# Mutations in an antibody Fv modelled against a regulator of ribonuclease activity B domain

The starting design was an antibody Fv modelled across two helices and a neighbouring strand of its target, a regulator of ribonuclease activity B domain-containing protein from Betaproteobacteria. All structures and outcomes here were computed predictions, not measurements.

Target: MTRYIDFTFLFAEPDEAEAFADDCAELEYQVDISEYDGDDDRYGWIAIVTLKMEPHSAPMTAAEIAMRGFATRHGGRYAGWA

Starting design: VH: QVQLVQSGAEVKKPGSSVKVSCKASGGSLTSPRVSWVRQAPGQGLEWMGWIYHTADITNYAQKFQGRVIITADESSNTAYMELNSLKSEDTAVYYCAKYERERSTGGTYSGSITEEIWGQGTMVTVSS VL: DIVLTQTPLSLPVSLGDQASISCRSSQSLEDYFYESRLHWYLQKPGQSPKLLIYKASNRASGVPDRFSGSGSGTDFTLKISRVEAEDLGVYFCSQDLNFLRTTFGAGTKLELK

This is the structural model for those sequences.
């Protein structure tokens, strides 16, 4: 059953998060970037991608793999989905 | 203005392969993604796949999975589509397409494809 | 794959007529921004396809305002308010909802009576 799924990515620097968002825009994904004040001081910035998908579906797996690749390219860390 | 120029028409035998090129000239587009679509004579459009080469991502239509290879050479602004194990049913005009993407004007980063540029098409004829 | 069904397959018109073409999807094309990922193309004789309408209702650059798109979810319509000779050709709908994986409708040939 499809629903909104938030994918969370953490970055040390804002230009890294912005580069991640630029890659996501090629898939026409919207990215919300803001300052991160969580429990890991290595990361100053959080990027959230929200997609409407069925959890654990093949399309979700493909999107997740692509976004993790984008994050890795720009020094980011995947923090999971909900 | 940006133009996509494709390689010339080809005649191939069944079982062989074809590699069609698509070169962008006359400017640059904001999207590096390239799509390939074919059209058999008198028939409709059939999407084959796309490549986003800067992130090393390809996506192929299930029908062509295992027979098609889409690549790009960033230094020459050229994309390629290779179709292997050709059959007479592969006789078609093959098109490449590239995109112009509108950037977000707000605080949230997003973009939409608002313009597409298509190549002139490449006729590939597969006959014995 | 998502199947798009266009009707009619052939649409004979006189110049100046209003024309209406339907595209129905086998499943909802609504994305995570509540926009329908349904697009319209025109292929004139001897030419490459050209994007007319993106995301159901947005005209592409340079497309005359006599073209309009409407609909959401599964049912979509392209309208031409006054058909001109340059509008003749084959119209295709397309969708790219899931990871930009594209399918096309079979096409509607707009032709003179």
């Amino acid at each position: 059953m499809t629903r909104y799924i938030d994918f969370t990515f953490l970055f040390a620097e804002p230009d890294e998060a912005e580069a991640f968002a630029d890659d996501c825009a090629e898939l026409e994904y919207q990215v919300d970037i803001s300052e991160y004040d969580g429990d890991d001081d290595r990361y100053g910035w959080i990027a959230i991608v929200t997609l409407k998908m069925e959890p654990h579906s093949a399309p979700m797996t493909a999107a997740e793999i692509a976004m993790r690749g984008f994050a890795t390219r720009h020094g980011g860390r995947y923090a999971g989905w909900a | 203005q940006v133009q996509l120029v494709q390689s010339g028409a080809e005649v191939k035998k069944p079982g062989s392969s074809v590699k069609v090129s698509c070169k962008a000239s006359g400017g640059s587009l904001t999207s590096p993604r390239v799509s390939w679509v074919r059209q058999a004579p008198g028939q409709g459009l059939e999407w084959m796949g796309w490549i986003y080469h800067t992130a090393d991502i390809t996506n192929y239509a299930q029908k062509f999975q295992g027979r098609v290879i889409i690549t790009a050479d960033e230094s020459s602004n050229t994309a390629y589509m290779e179709l292997n194990s050709l059959k007479s049913e592969d006789t078609a005009v093959y098109y490449c397409a590239k995109y112009e993407r509108e950037r977000s004007t707000g605080g949230t980063y997003s973009g939409s494809i608002t313009e597409e540029i298509w190549g002139q098409g490449t006729m590939v004829t597969v006959s014995s | 794959d998502i199947v798009l069904t266009q009707t009619p397959l052939s649409l004979p018109v006189s110049l100046g007529d209003q024309a209406s073409i339907s595209c129905r999807s086998s499943q909802s094309l609504e994305d995570y921004f509540y926009e329908s990922r349904l697009h319209w193309y025109l292929q004139k004789p001897g030419q490459s396809p050209k994007l007319l309408i993106y995301k159901a209702s947005n005209r592409a650059s340079g497309v005359p305002d006599r073209f309009s798109g409407s609909g959401s979810g599964t049912d979509f319509t392209l309208k031409i308010s006054r058909v001109e000779a340059e509008d003749l050709g084959v119209y295709f709908c397309s969708q790219d909802l899931n990871f930009l994986r594209t399918t096309f409708g079979a096409g509607t040939k707009l032709e003179l009576k």

Numbering is sequential along each chain, and antibody residues are marked heavy or light. Heavy R103 and R101 formed salt bridges with target D22 and E26 on an acidic helix, while light R37 and K55 paired with target E28 in the following loop. Heavy W50, light F99 and light L100 surrounded target L27, and heavy Y109 made a backbone hydrogen bond to target V31.

## Heavy W50L

With heavy W50L, predicted binding fell sharply. The CDR-H2 tryptophan had rested against target L27, and the variant could not be placed reliably. Leucine may have been too small to fill the space left by the indole.

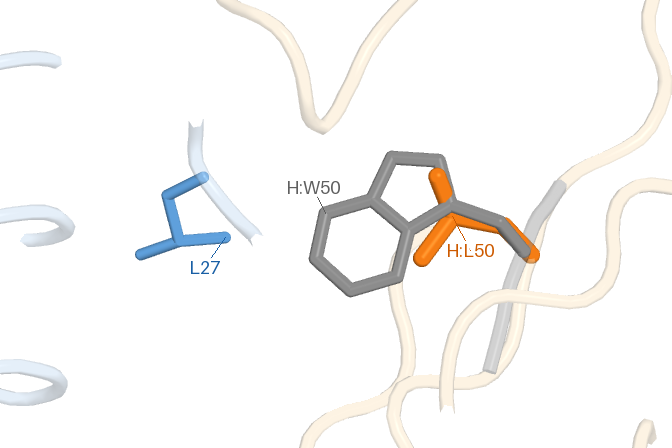
Heavy W50L laid onto the earlier pose near target L27, with the old side chain gray, the new one orange and target residues blue. Here and below, any dashes link polar atoms that lie close in one sampled model; a bond that most other predictions lack is treated as absent in the text.

## Heavy S110P, light Y32D and light Y34G

Following heavy S110P with light Y32D and Y34G, the modelled complex was less stable and its geometry uncertain. Light Y32 had packed against target Y4, light Y34 had hydrogen-bonded to it, and heavy S110 had grazed target Q30. Either losing the rings or constraining the backbone with proline could have contributed.

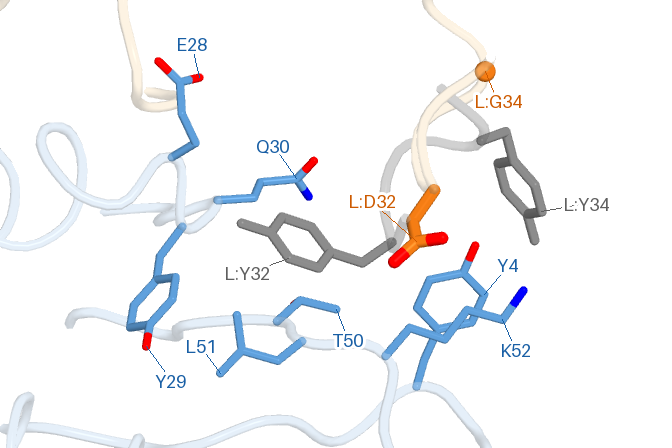
Light Y32D and Y34G near target Y4, Q30 and K52.

## Light Y32S and F99N

The prediction placed light Y32S with F99N below the working design, without a dependable pose. Small polar side chains replaced rings that had touched target Y4 and the patch of target L27, A62, A63 and A66, respectively. Less nonpolar surface was probably buried.

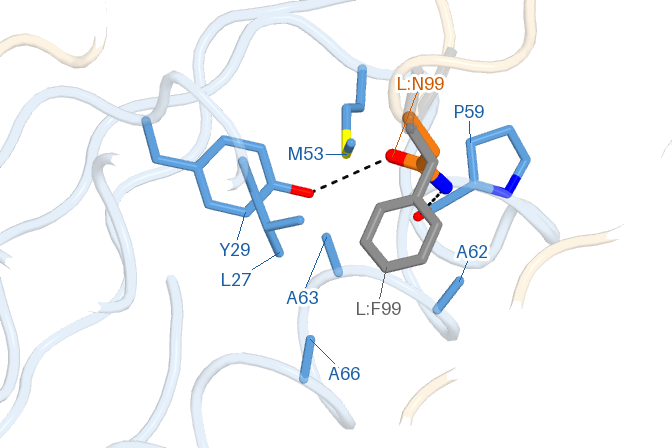
Light F99N near target L27, A62, A63 and A66.

## Heavy Y109R and light Y32R

Expected binding dropped steeply with heavy Y109R and light Y32R, and no clear pose emerged. Heavy Y109 had lain against target A21, D22 and A25, and light Y32 against target Y4. Despite the target's acidity, positive charge apparently could not replace this aromatic packing.

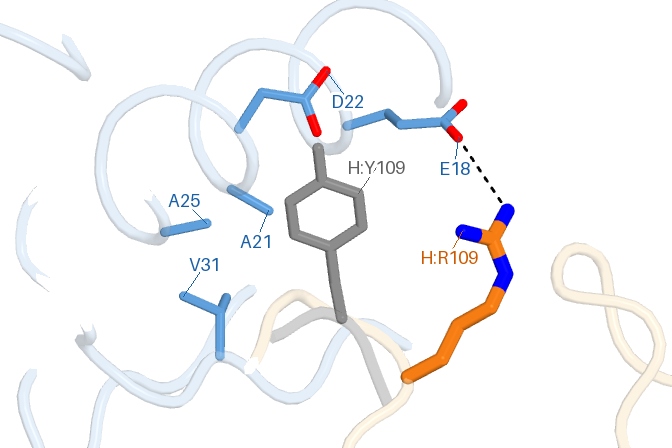
Heavy Y109R near target A21, D22, A25 and V31.

## Heavy R33M, heavy R101Q and light K55N

After heavy R33M and R101Q with light K55N, the complex was predicted to be far less stable, and its arrangement was unresolved. Heavy R33 had only brushed target E26, but heavy R101 and light K55 had formed salt bridges with target E26 and E28, respectively. Lost charge complementarity was a likely cause.

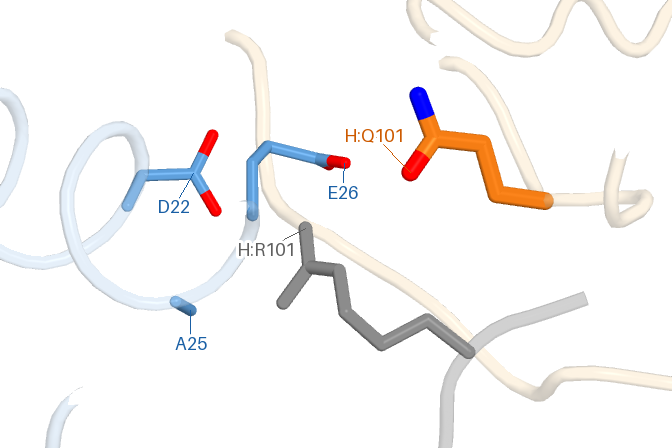
Heavy R101Q laid onto the earlier pose near target D22, A25 and E26.

## Light R37K

Light R37K ranked above the working design in the prediction and was carried forward. Lysine preserved the salt bridge to target E28, while light L100 gained packing against that glutamate and light K55 lost its bridge to it. The smaller charged group may have fitted better, although the contacts gave no clear explanation.

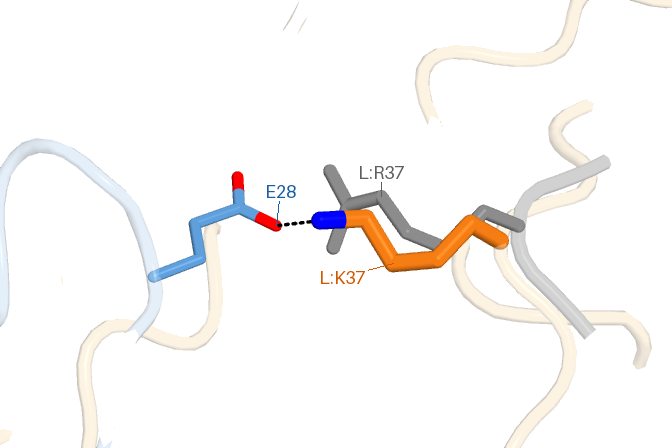
Light R37K beside target E28.

## Heavy P32H

Predicted binding rose with heavy P32H, which was retained. Histidine kept proline's packing against target E26 and added a hydrogen bond that proline cannot donate, plausibly explaining the gain. Heavy S31 lost its own bond to that glutamate, and heavy R103 gained a salt bridge with target E18.

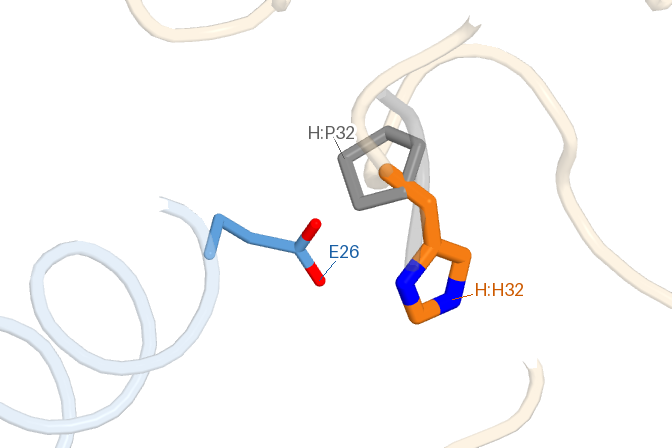
Heavy P32H beside target E26.

## Heavy G107Y

Following heavy G107Y, the modelled complex was about equally stable, and the working design was unchanged. Both residues made a backbone hydrogen bond with target I33, an interaction that needs no side chain.

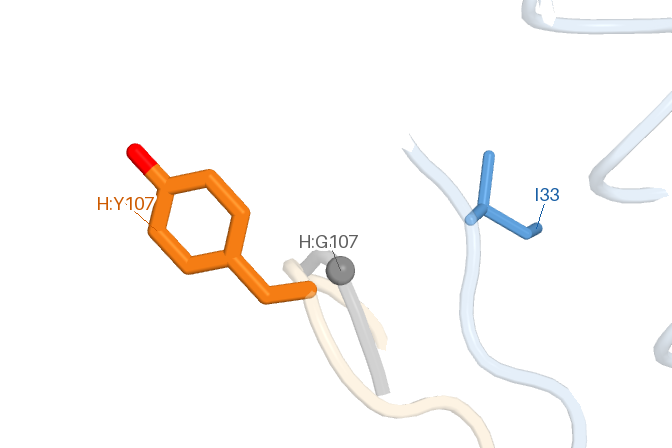
Heavy G107Y beside target I33.

## Heavy R33V, T54L and S112M

The calculation put heavy R33V, T54L and S112M above the working design, and all were adopted. Valine kept a backbone hydrogen bond to target E26 and packed against it, while the salt bridge to target E28 passed from heavy R33 to heavy R101. Heavy position 54 lost its backbone bond to target R73, and heavy position 112 made no steady contact before or after. No single mutation could be credited.

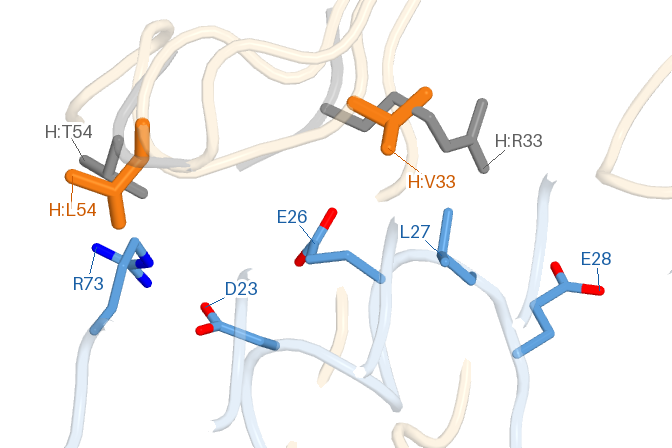
Heavy R33V and T54L near target D23, E26, E28 and R73.

## Heavy V33N

Computed binding went down markedly with heavy V33N. The backbone bond to target E26 survived but the packing did not, and heavy I57 left target A66 and F70. New contacts from heavy S104 to target E18 and D22 did not compensate. A polar amide seemed a poor substitute for valine's compact hydrophobic surface.

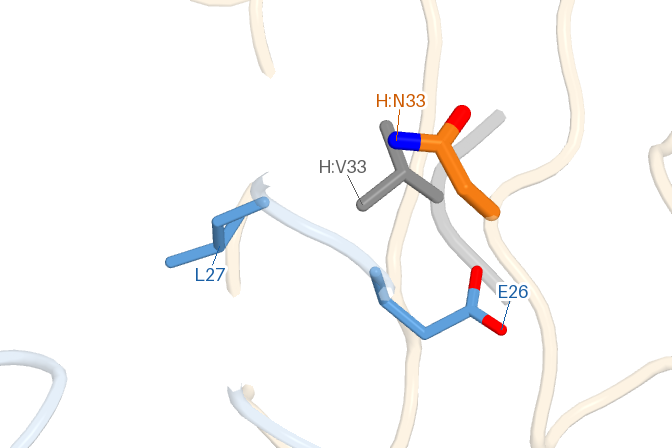
Heavy V33N near target E26 and L27.

## Heavy G107Y and light F99L

With heavy G107Y and light F99L, the predicted complex was more stable, and this variant became the working design. Heavy Y107 made the backbone bond to target I33, which glycine had by then lost. Light L99 kept contact with target L27 but not target A62, A63 or A66. Heavy Y52 replaced heavy W50 against target L27, and heavy L54 met target D23. The earlier neutral result for heavy G107Y pointed toward the leucine or the combination, although the background had since changed.

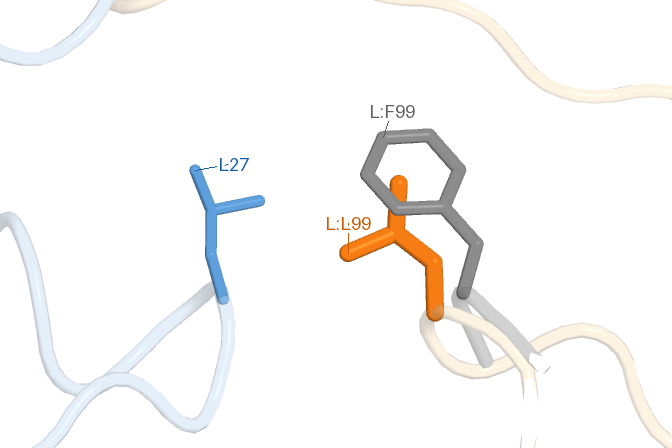
Light F99L near target L27, with the old binder laid onto the new pose.

## Heavy Y99S, G111R and T114I

Heavy Y99S, G111R and T114I were predicted to rank far below the working design and gave no trustworthy pose. Heavy G111 had skimmed target A25, and the other two had no steady target contact. Direct contacts therefore explained little; the shape of CDR-H3 may have been disturbed.

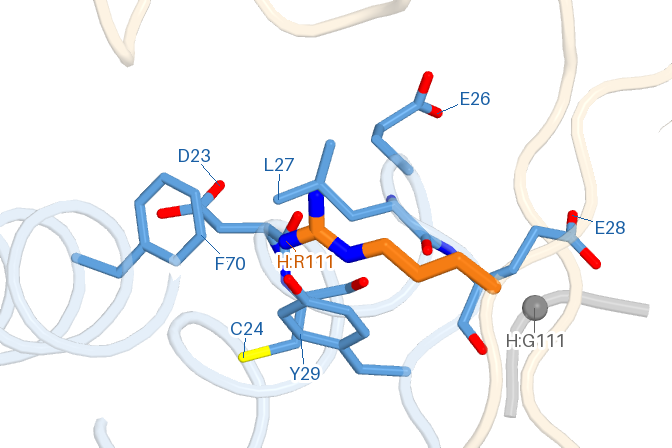
Heavy G111R laid onto the earlier pose near target D23, E26, L27 and E28.

## Heavy T105P and G111R

Predicted binding declined with heavy T105P and G111R. Arginine gained salt bridges to target D22 and E26 and packed against target A25, while heavy position 105 still made no steady contact. However, heavy Y52 left target L27 and heavy L54 left target D23. Adding proline or removing glycine may have strained the loop enough to outweigh the new charge pairs.

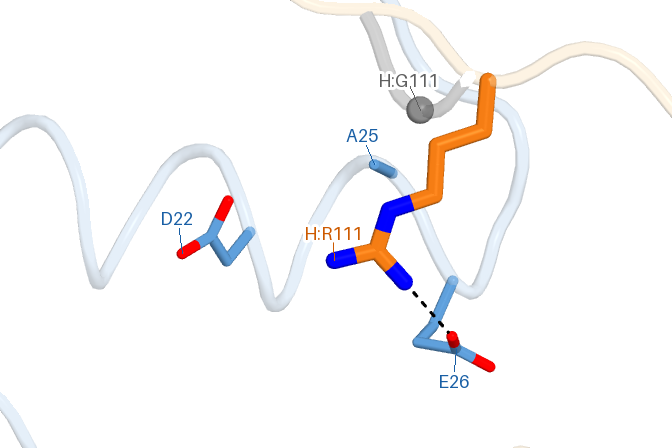
Heavy G111R near target D22, A25 and E26.

## Heavy H32N, V33M and T108Y

Following heavy H32N, V33M and T108Y, the modelled complex was much less stable. Both CDR-H1 positions kept their bonds and packing with target E26. Heavy position 108 traded a hydrogen bond to target D32 for one to target Q30, and heavy Y52 again left target L27. These shifts did not clearly account for so large a loss.

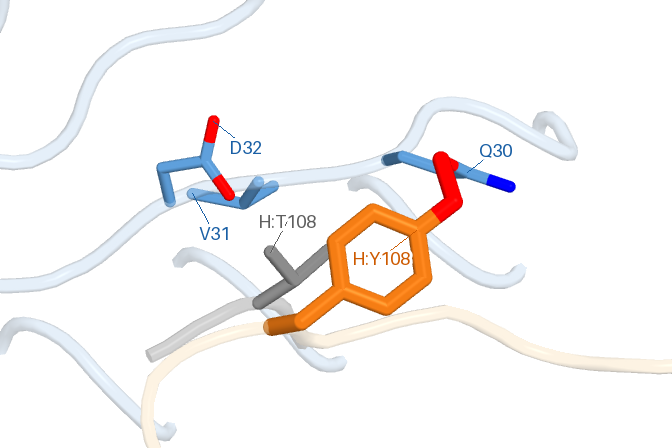
Heavy T108Y near target Q30, V31 and D32.

## Light D96T

The prediction placed light D96T far below the working design. Aspartate had made no steady target contact, whereas threonine hydrogen-bonded to target E28. Heavy Y52 and L54 nevertheless lost their packing against target L27 and D23, respectively. The aspartate may have helped organise the antibody's own loops.

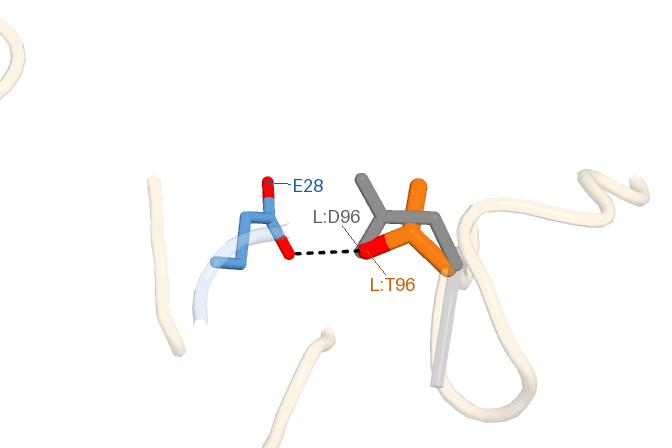
Light D96T near target E28, with the old binder laid onto the new pose.

## Light L100K

Expected binding fell greatly with light L100K. Lysine kept leucine's packing against target E28 and added a salt bridge, but acidic light D96 now lay close to that glutamate, and heavy R101 lost packing against target E26. Another charge may have been costly to bury at a site that already had cationic partners.

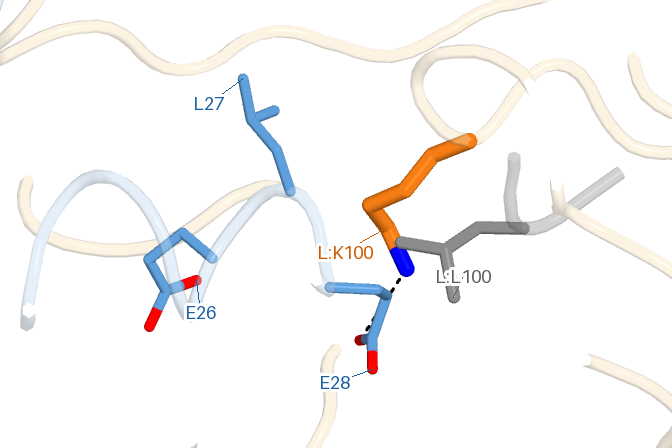
Light L100K near target E26, L27 and E28.

## Heavy T58A and light Y32D

After heavy T58A and light Y32D, the computed complex was about as stable as before, and neither was kept. Heavy position 58 had no steady contact in either form. Light D32 still touched target Y4 and K52, exchanging contacts with target T50 and L51 for a backbone bond to target Y4. The ring thus appeared dispensable in this background.

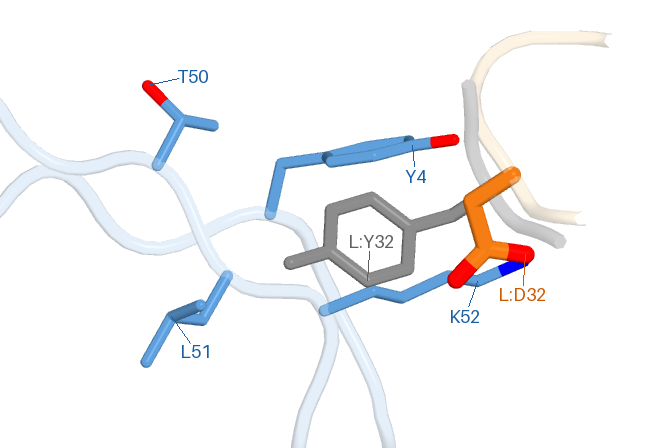
Light Y32D near target Y4, T50, L51 and K52.

## Final design and target preferences

The best design carried heavy P32H, R33V, T54L, G107Y and S112M with light R37K and F99L. It was predicted to bind far better than the start, with a confidently modelled interface.

Final design: VH: QVQLVQSGAEVKKPGSSVKVSCKASGGSLTSHVVSWVRQAPGQGLEWMGWIYHLADITNYAQKFQGRVIITADESSNTAYMELNSLKSEDTAVYYCAKYERERSTGYTYSGMITEEIWGQGTMVTVSS VL: DIVLTQTPLSLPVSLGDQASISCRSSQSLEDYFYESKLHWYLQKPGQSPKLLIYKASNRASGVPDRFSGSGSGTDFTLKISRVEAEDLGVYFCSQDLNLLRTTFGAGTKLELK

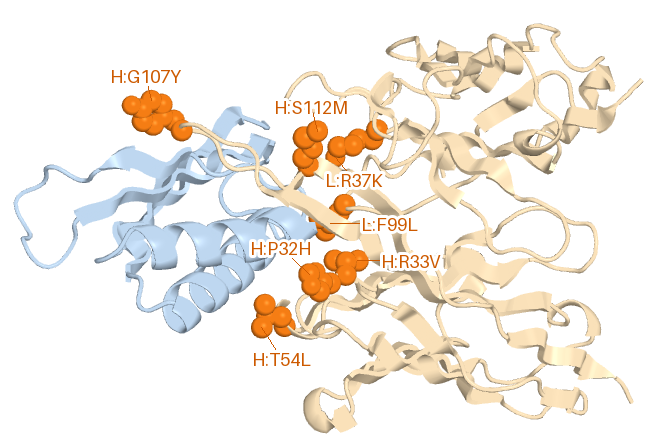
The whole final complex, with the target pale blue, the binder pale orange and side chains that differ from the start as orange spheres.

The predictions favored positive side chains facing the acidic helix and loop: heavy R103 at target E18 and D22, heavy R101 at target E26 and E28, and light K37 and K55 at target E28, the latter bridge having returned. Target E26 was also suited by a hydrogen-bonding ring at heavy position 32 and a compact hydrophobic residue at heavy position 33.

Around target L27 and F70, the favored surface was aromatic or aliphatic, supplied by heavy Y52, L54, A55 and I57 and light L99. Along the strand, heavy Y107 and Y109 paired through their backbones with target I33 and V31, while the small polar heavy T108 bonded to target D32.

The predictions disfavored neutralising several cationic residues together, shrinking heavy W50, and placing polar or charged groups at packing positions such as heavy V33 and light L100. Variants altering light D96 or heavy G111 also fared poorly despite those residues' scant target contact, and an added salt bridge or hydrogen bond did not by itself ensure stronger predicted binding.